Engineer: How does a binder cover exposed aromatic side chains while accommodating the charges around them? That is the problem posed by this site on acyl carrier protein from Hyphomicrobiales.

The target is: MNVREAVEDAMRQVFPSFTGPVPNELSAADVPGWDSFAHVRLMFEIESRLGCEIDVTQTYEFQDVGELMTHLAGLKHG

The starting 69-residue minibinder is: QVIEILFERAKSYKSSRIQKYFRALIEEFMKILPELSESASEEEKEEIEEEIMEELEEAFEYLFSRASN

The two are predicted to dock like this:
Amino acid sequence: MNVREAVEDAMRQVFPSFTGPVPNELSAADVPGWDSFAHVRLMFEIESRLGCEIDVTQTYEFQDVGELMTHLAGLKHG
Amino acid sequence: QVIEILFERAKSYKSSRIQKYFRALIEEFMKILPELSESASEEEKEEIEEEIMEELEEAFEYLFSRASN
């Protein structure tokens, strides 16, 4: 499963009302319900799909999904 | 207290990955408590804390449910 697919699937599971695409510039401010607790759940679901280890603390610093996916791609290839 | 119970339950899981996420949830909860502004009355702080605890428990149950799979 590639990074974008994993993020999209996780987004749909954590935010069930979210049905749209996941553009790179999508941020937590654009998604209703994406609070600190939802963010932790989101990382858990992404990690489950990719099989890599995510440092949840680092993920709070990303401004949008594009930065998150770039980071995840680095983990998957490293 | 409830936080201590959740910590002990998280430690009982075999997976260090699940424990990592439980700790992350608890850490977020601990950040929220100080942000309950000094402008809130003691009664308002207690109500807000209860609402946040419910959200935390829902998140824990979500992870427990997923860990069972």
């Amino acid at each position: 499963m590639n990074v974008r697919e994993a993020v999209e699937d996780a987004m749909r599971q954590v935010f069930p009302s979210f049905t749209g695409p996941v553009p790179n510039e999508l941020s937590a401010a654009d998604v209703p319900g994406w609070d600190s607790f939802a963010h932790v759940r989101l990382m858990f679901e992404i990690e489950s799909r990719l099989g890599c280890e995510i440092d949840v603390t680092q993920t709070y610093e990303f401004q949008d999904v594009g930065e998150l996916m770039t980071h995840l791609a680095g983990l998957k290839h490293g | 207290q409830v936080i201590e119970i959740l910590f002990e339950r998280a430690k009982s899981y075999k997976s260090s990955r699940i424990q990592k996420y439980f700790r992350a949830l608890i850490e977020e909860f601990m950040k929220i408590l100080p942000e309950l502004s000094e402008s809130a009355s003691e009664e308002e702080k207690e109500e807000i804390e209860e609402e946040i605890m419910e959200e935390l428990e829902e998140a824990f149950e979500y992870l427990f449910s997923r860990a069972s799979n």

Analyst: The binder's second and third helices meet target Phe37, Val40 and Phe44, bordered by Arg41, Glu45 and Glu47. Every structure and outcome here is a prediction, untested by experiment. Each design is compared with the baseline, the best so far.

Engineer: Does A59S reduce the binder's affinity?

Analyst: No, it raises predicted affinity and is kept. In helix 3, binder Ala59 only grazes target Arg41, whereas serine hydrogen bonds to it. That apparently outweighs a lost hydrogen bond between binder Glu28 and target Ser36.

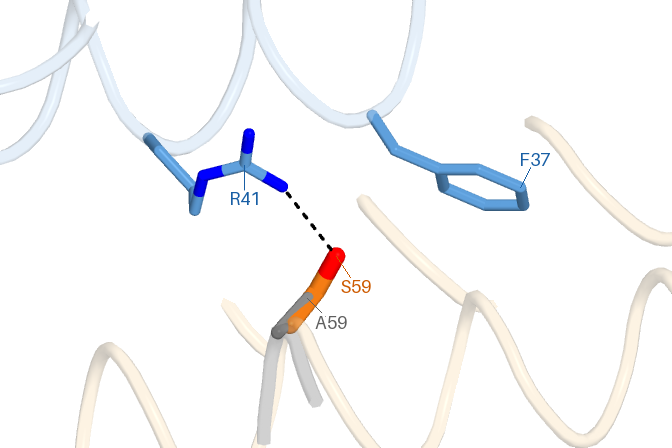
A59S beside target Phe37 and Arg41, with the old side chain gray, the new orange and target residues blue. Dashes in these pictures mark polar contacts in a single prediction; some don't hold up in repeat predictions, and the text doesn't count them.

Engineer: How's binding affected by R17L with L63P?

Analyst: Very negatively, in the prediction. In helix 2, binder Arg17 forms a salt bridge with target Glu47, while Leu63 in helix 3 rests against target Phe44. The variant has no reliable placement. Losing the charge or disrupting the helix with proline could each be responsible.

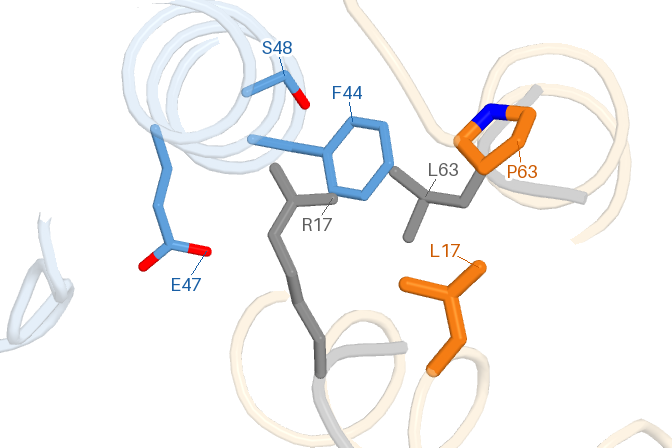
R17L and L63P overlaid on the earlier pose, near target Phe44, Glu47 and Ser48.

Engineer: Would you expect E27K, E28D and R66Y to help engagement?

Analyst: No, they are expected to hinder it severely, leaving the docking uncertain. Binder Glu27 hardly reaches the target, but a shorter Asp28 may miss target Tyr60, and Tyr66 cannot reproduce arginine's salt bridge with target Glu45.

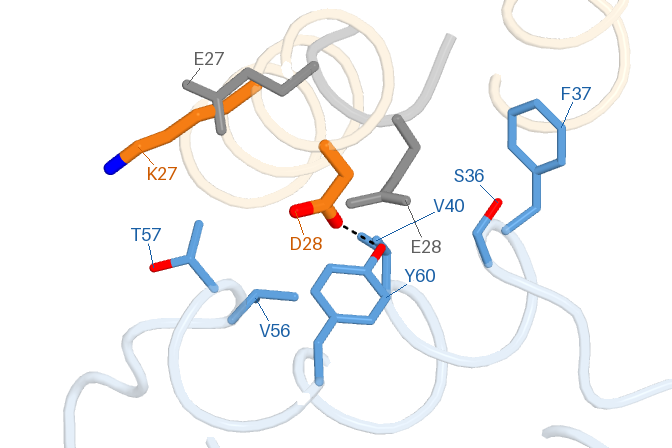
E28D and E27K with target residues including Ser36, Phe37, Thr57 and Tyr60.

Engineer: Is the Y21F, E28Q, L63I variant a stronger binder?

Analyst: Yes, stronger as modelled, and it becomes the baseline. Binder Phe21 loses tyrosine's hydrogen bonds but still nestles among target Val40, Met43, Phe44, Glu47 and Val56. Binder Gln28 keeps the bond to target Tyr60, and Ile63 stays against target Phe44. The hydroxyl looks dispensable, though no single change can be credited.

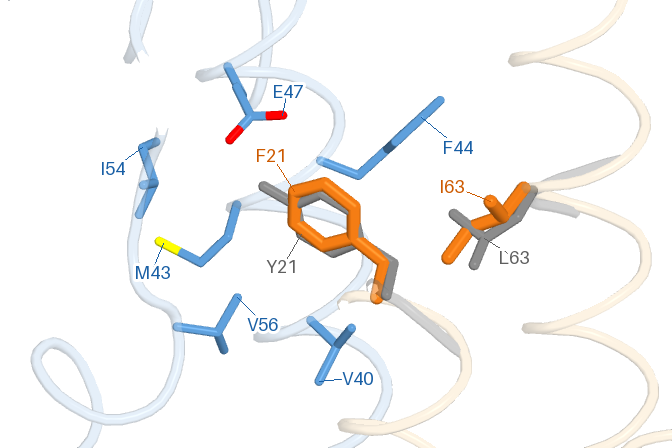
Y21F and L63I with target residues including Val40, Met43, Phe44 and Glu47.

Engineer: How should L25S rank against the baseline?

Analyst: Far below it in predicted binding. Binder Leu25, in helix 2, covers target Phe37 and Val40, which small, polar serine scarcely reaches. Binder Gln28 also loses its packing against target Phe37 and its bond to Tyr60. Nonpolar bulk seems important here.

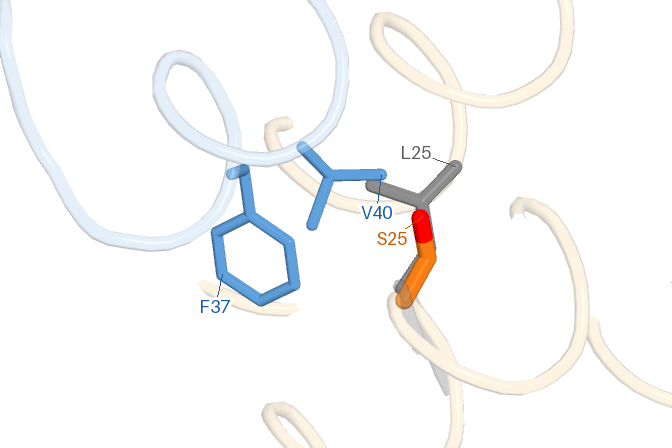
L25S beside target Phe37 and Val40.

Engineer: Do L25V, S59V and Y62K reduce affinity?

Analyst: Yes, predicted affinity falls sharply, and no dependable complex emerges. Binder Val25 has less reach, Val59 lacks the hydroxyl that bonds to target Arg41, and Lys62 replaces a ring lying against target Arg41 and Glu45. Any of these could contribute.

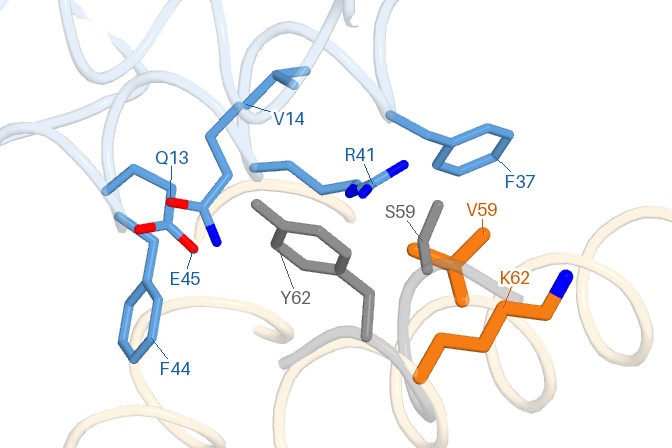
Y62K and S59V with target residues including Arg41, Phe44 and Glu45.

Engineer: How's binding affected by F29W?

Analyst: It isn't, really, by prediction, so binder Phe29 stays. Either ring reaches from helix 2 to target Phe37, and the larger one finds no new partner.

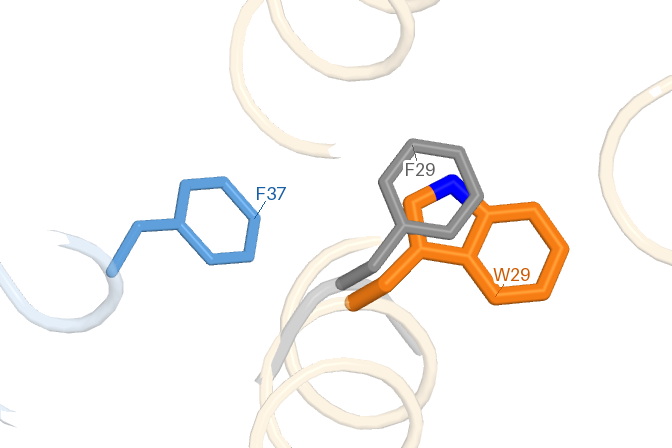
F29W beside target Phe37.

Engineer: Would you expect A24L, I63E and A67P to help?

Analyst: No, they should greatly hinder modelled engagement, and the binder's position becomes unclear. Binder Ala24 fits against target Val40 and Val56, where leucine may be crowded. Binder Ile63 and Ala67 both touch target Phe44, so a charge and a helix-breaking proline could spoil that packing.

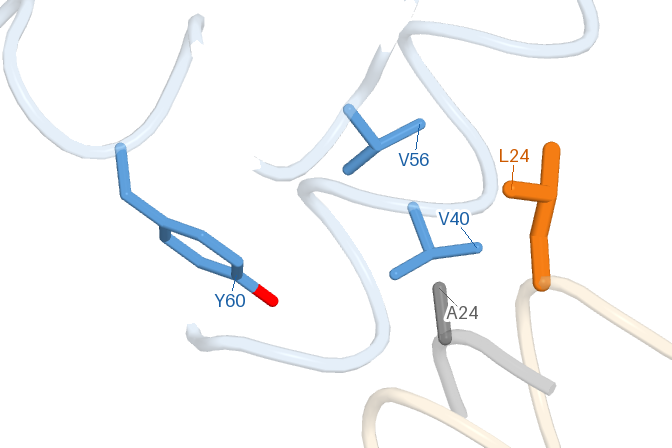
A24L near target Val40, Val56 and Tyr60.

Engineer: Is the R17L, E55Q, L56V variant stronger?

Analyst: No, it is predicted to be weaker. Binder Leu17 still touches target Glu47 but cannot form the salt bridge. Binder Gln55 and Val56 remain against target Phe37, yet binder Phe29 loses that ring and Ile18 loses target Phe44. Both charge pairing and packing appear to suffer.

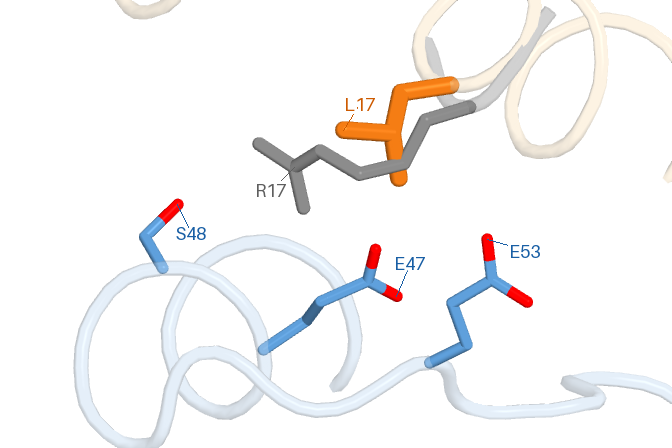
R17L near target Glu47, Ser48 and Glu53.

Engineer: Where should F21L rank?

Analyst: Below the baseline in computed binding. In helix 2, leucine keeps target Val40 and Phe44 but loses Met43, Glu47 and Val56. Neighbouring binder Lys20 also loses its links to target Glu47 and the Ile54 backbone. The ring's breadth probably fills this site better.

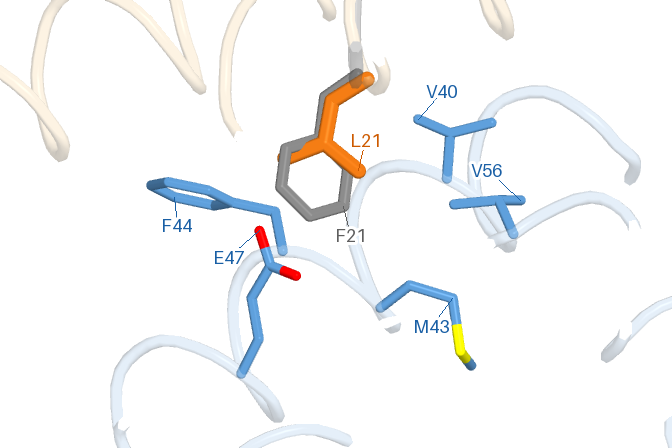
F21L among target Val40, Met43, Phe44, Glu47 and Val56.

Engineer: Do A24F, Q28L and R66F reduce affinity?

Analyst: Yes, the predicted drop is large, with no trustworthy bound arrangement. Binder Phe24 may be too bulky, Leu28 cannot hydrogen bond to target Tyr60, and Phe66 cannot pair with target Glu45. The added hydrophobic surface apparently fails to compensate.

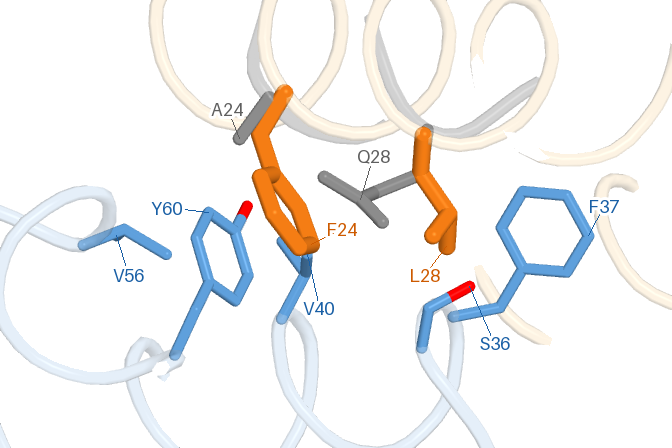
Q28L and A24F overlaid on the earlier pose, near target Ser36, Phe37, Val40, Val56 and Tyr60.

Engineer: How's binding affected by S59D with I63L?

Analyst: Very negatively, as computed, and the placement is unresolved. Earlier designs tolerate binder Leu63 against target Phe44, so suspicion falls on Asp59. Although its charge complements target Arg41, a carboxylate may be too large or too costly to bury where serine fits.

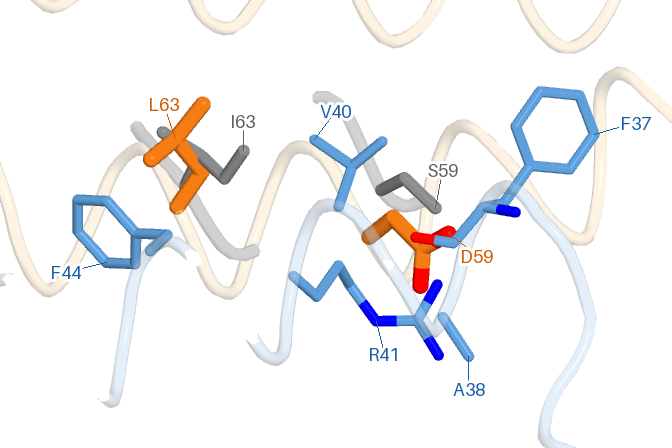
S59D and I63L overlaid on the earlier pose, with target residues including Phe37, Arg41 and Phe44.

Engineer: Would you expect I52L, E55Q and S65R to help?

Analyst: Yes, they are predicted to help, and all three carry forward. In helix 3, binder Leu52 and Gln55 keep touching target Phe37, while Arg65 has no lasting contact. Gln55 may relieve repulsion from target Asp35, though it also appears in a weaker design. Elsewhere, binder Gln28 bonds to target Ser36, and binder Ile32 leaves target Phe37.

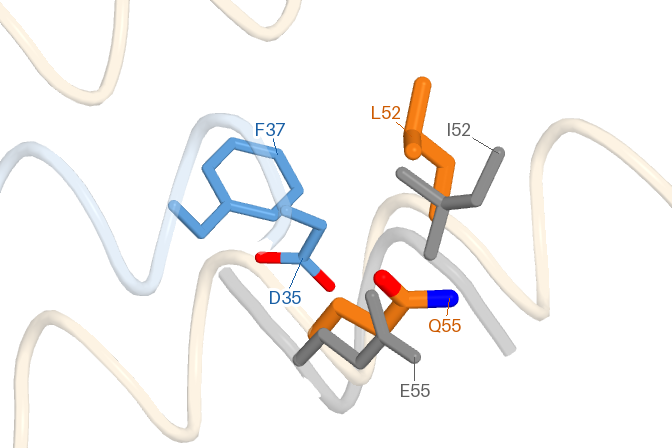
E55Q and I52L near target Asp35 and Phe37.

Engineer: Is the M53G, E61D, F64E variant stronger?

Analyst: Yes, stronger by prediction, making it the baseline. None of these helix 3 positions consistently touches the target, before or after. Binder Arg66 gains packing against target Glu45, but the contacts don't really explain the improvement.

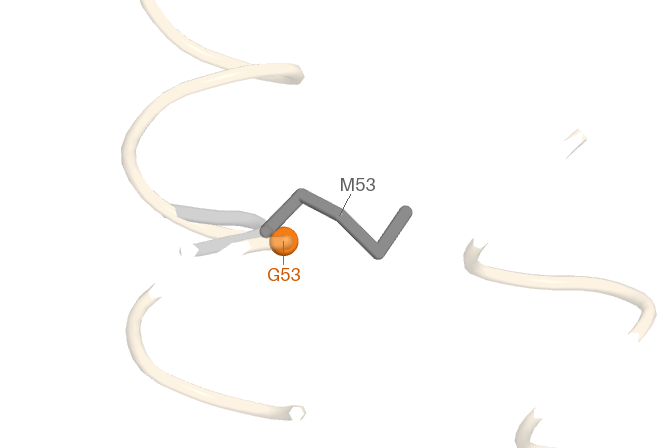
M53G, with no target residue close enough to draw.

Engineer: How should F7V with S68N rank?

Analyst: Above the baseline in modelled binding, so both are kept. Binder position 7, in helix 1, and position 68, in helix 3, have no stable target contact in either form, leaving the gain unexplained.

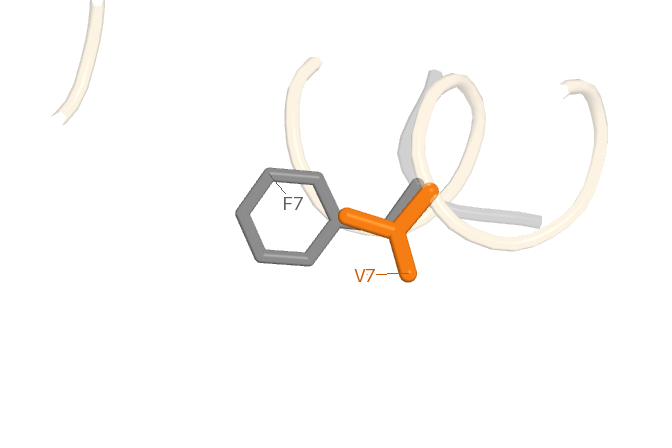
F7V, with no target residue close enough to draw.

Engineer: Do Q1S, K20R and E51R reduce affinity?

Analyst: No, predicted affinity stays about the same, and the baseline stands. In helix 2, binder Arg20 keeps the salt bridge to target Glu47, trading a bond to the target's Ile54 backbone for contact with Glu53. Binder Phe21 loses target Val40, while binder positions 1 and 51 remain unengaged.

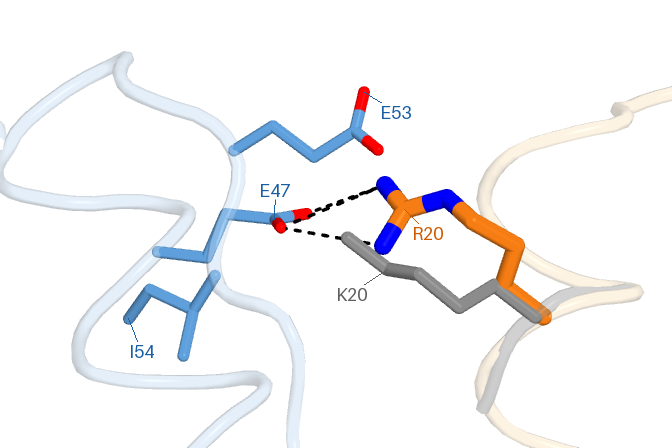
K20R near target Glu47, Glu53 and Ile54.

Engineer: How's binding affected by K20R with A40L?

Analyst: Very negatively, according to the prediction. Binder Arg20 pairs with both target Glu47 and Glu53, but binder Ile18 and Phe21 lose target Phe44 and Val40, respectively. Since the previous design tolerates K20R, binder Leu40, in a loop without steady target contact, may act indirectly, though that is uncertain.

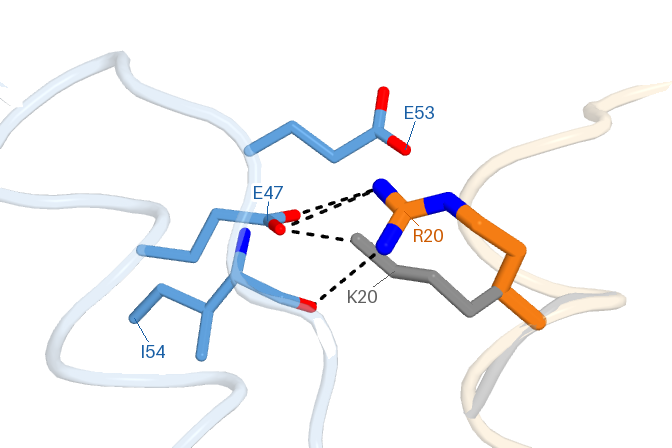
K20R beside target Glu47, Glu53 and Ile54.

Engineer: Which design comes out best overall?

Analyst: The one combining F7V, Y21F, E28Q, I52L, M53G, E55Q, A59S, E61D, L63I, F64E, S65R and S68N. It is predicted to bind far better than the start, with a confidently modelled interface.

Its sequence is: QVIEILVERAKSYKSSRIQKFFRALIEQFMKILPELSESASEEEKEEIEEELGEQLEESFDYIERRANN

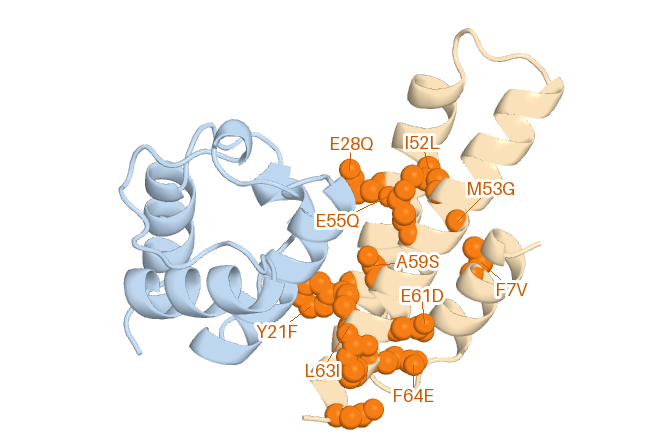
The final complex, with the target pale blue, the binder pale orange and changed side chains as orange spheres.

Engineer: What does this target want from a binder?

Analyst: The predictions favor a fitted nonpolar core. Single changes support a broad aromatic ring at binder position 21 and hydrophobic bulk at 25. Binder Phe29, Leu52 and Leu56 help cover target Phe37, binder Ile18 and Ile63 meet target Phe44, and the binder's small Ala24 fits beside target Val40.

Around that core, they favor matched polar partners: binder Ser59 for target Arg41, Gln28 for target Ser36 and Tyr60, Arg17 and Lys20 for target Glu47, Tyr62 and Arg66 for target Glu45, and perhaps neutral Gln55 near target Asp35. Of these, only serine's benefit is isolated.

They disfavor leucine at binder position 21 and serine at 25, and extra bulk at 29 adds nothing evident. Less certainly, because the changes come in groups, they argue against bulk at 24, acids at 59 or 63, proline in helix 3, leucine at loop position 40, and stripping the positive charge from 17 or 66.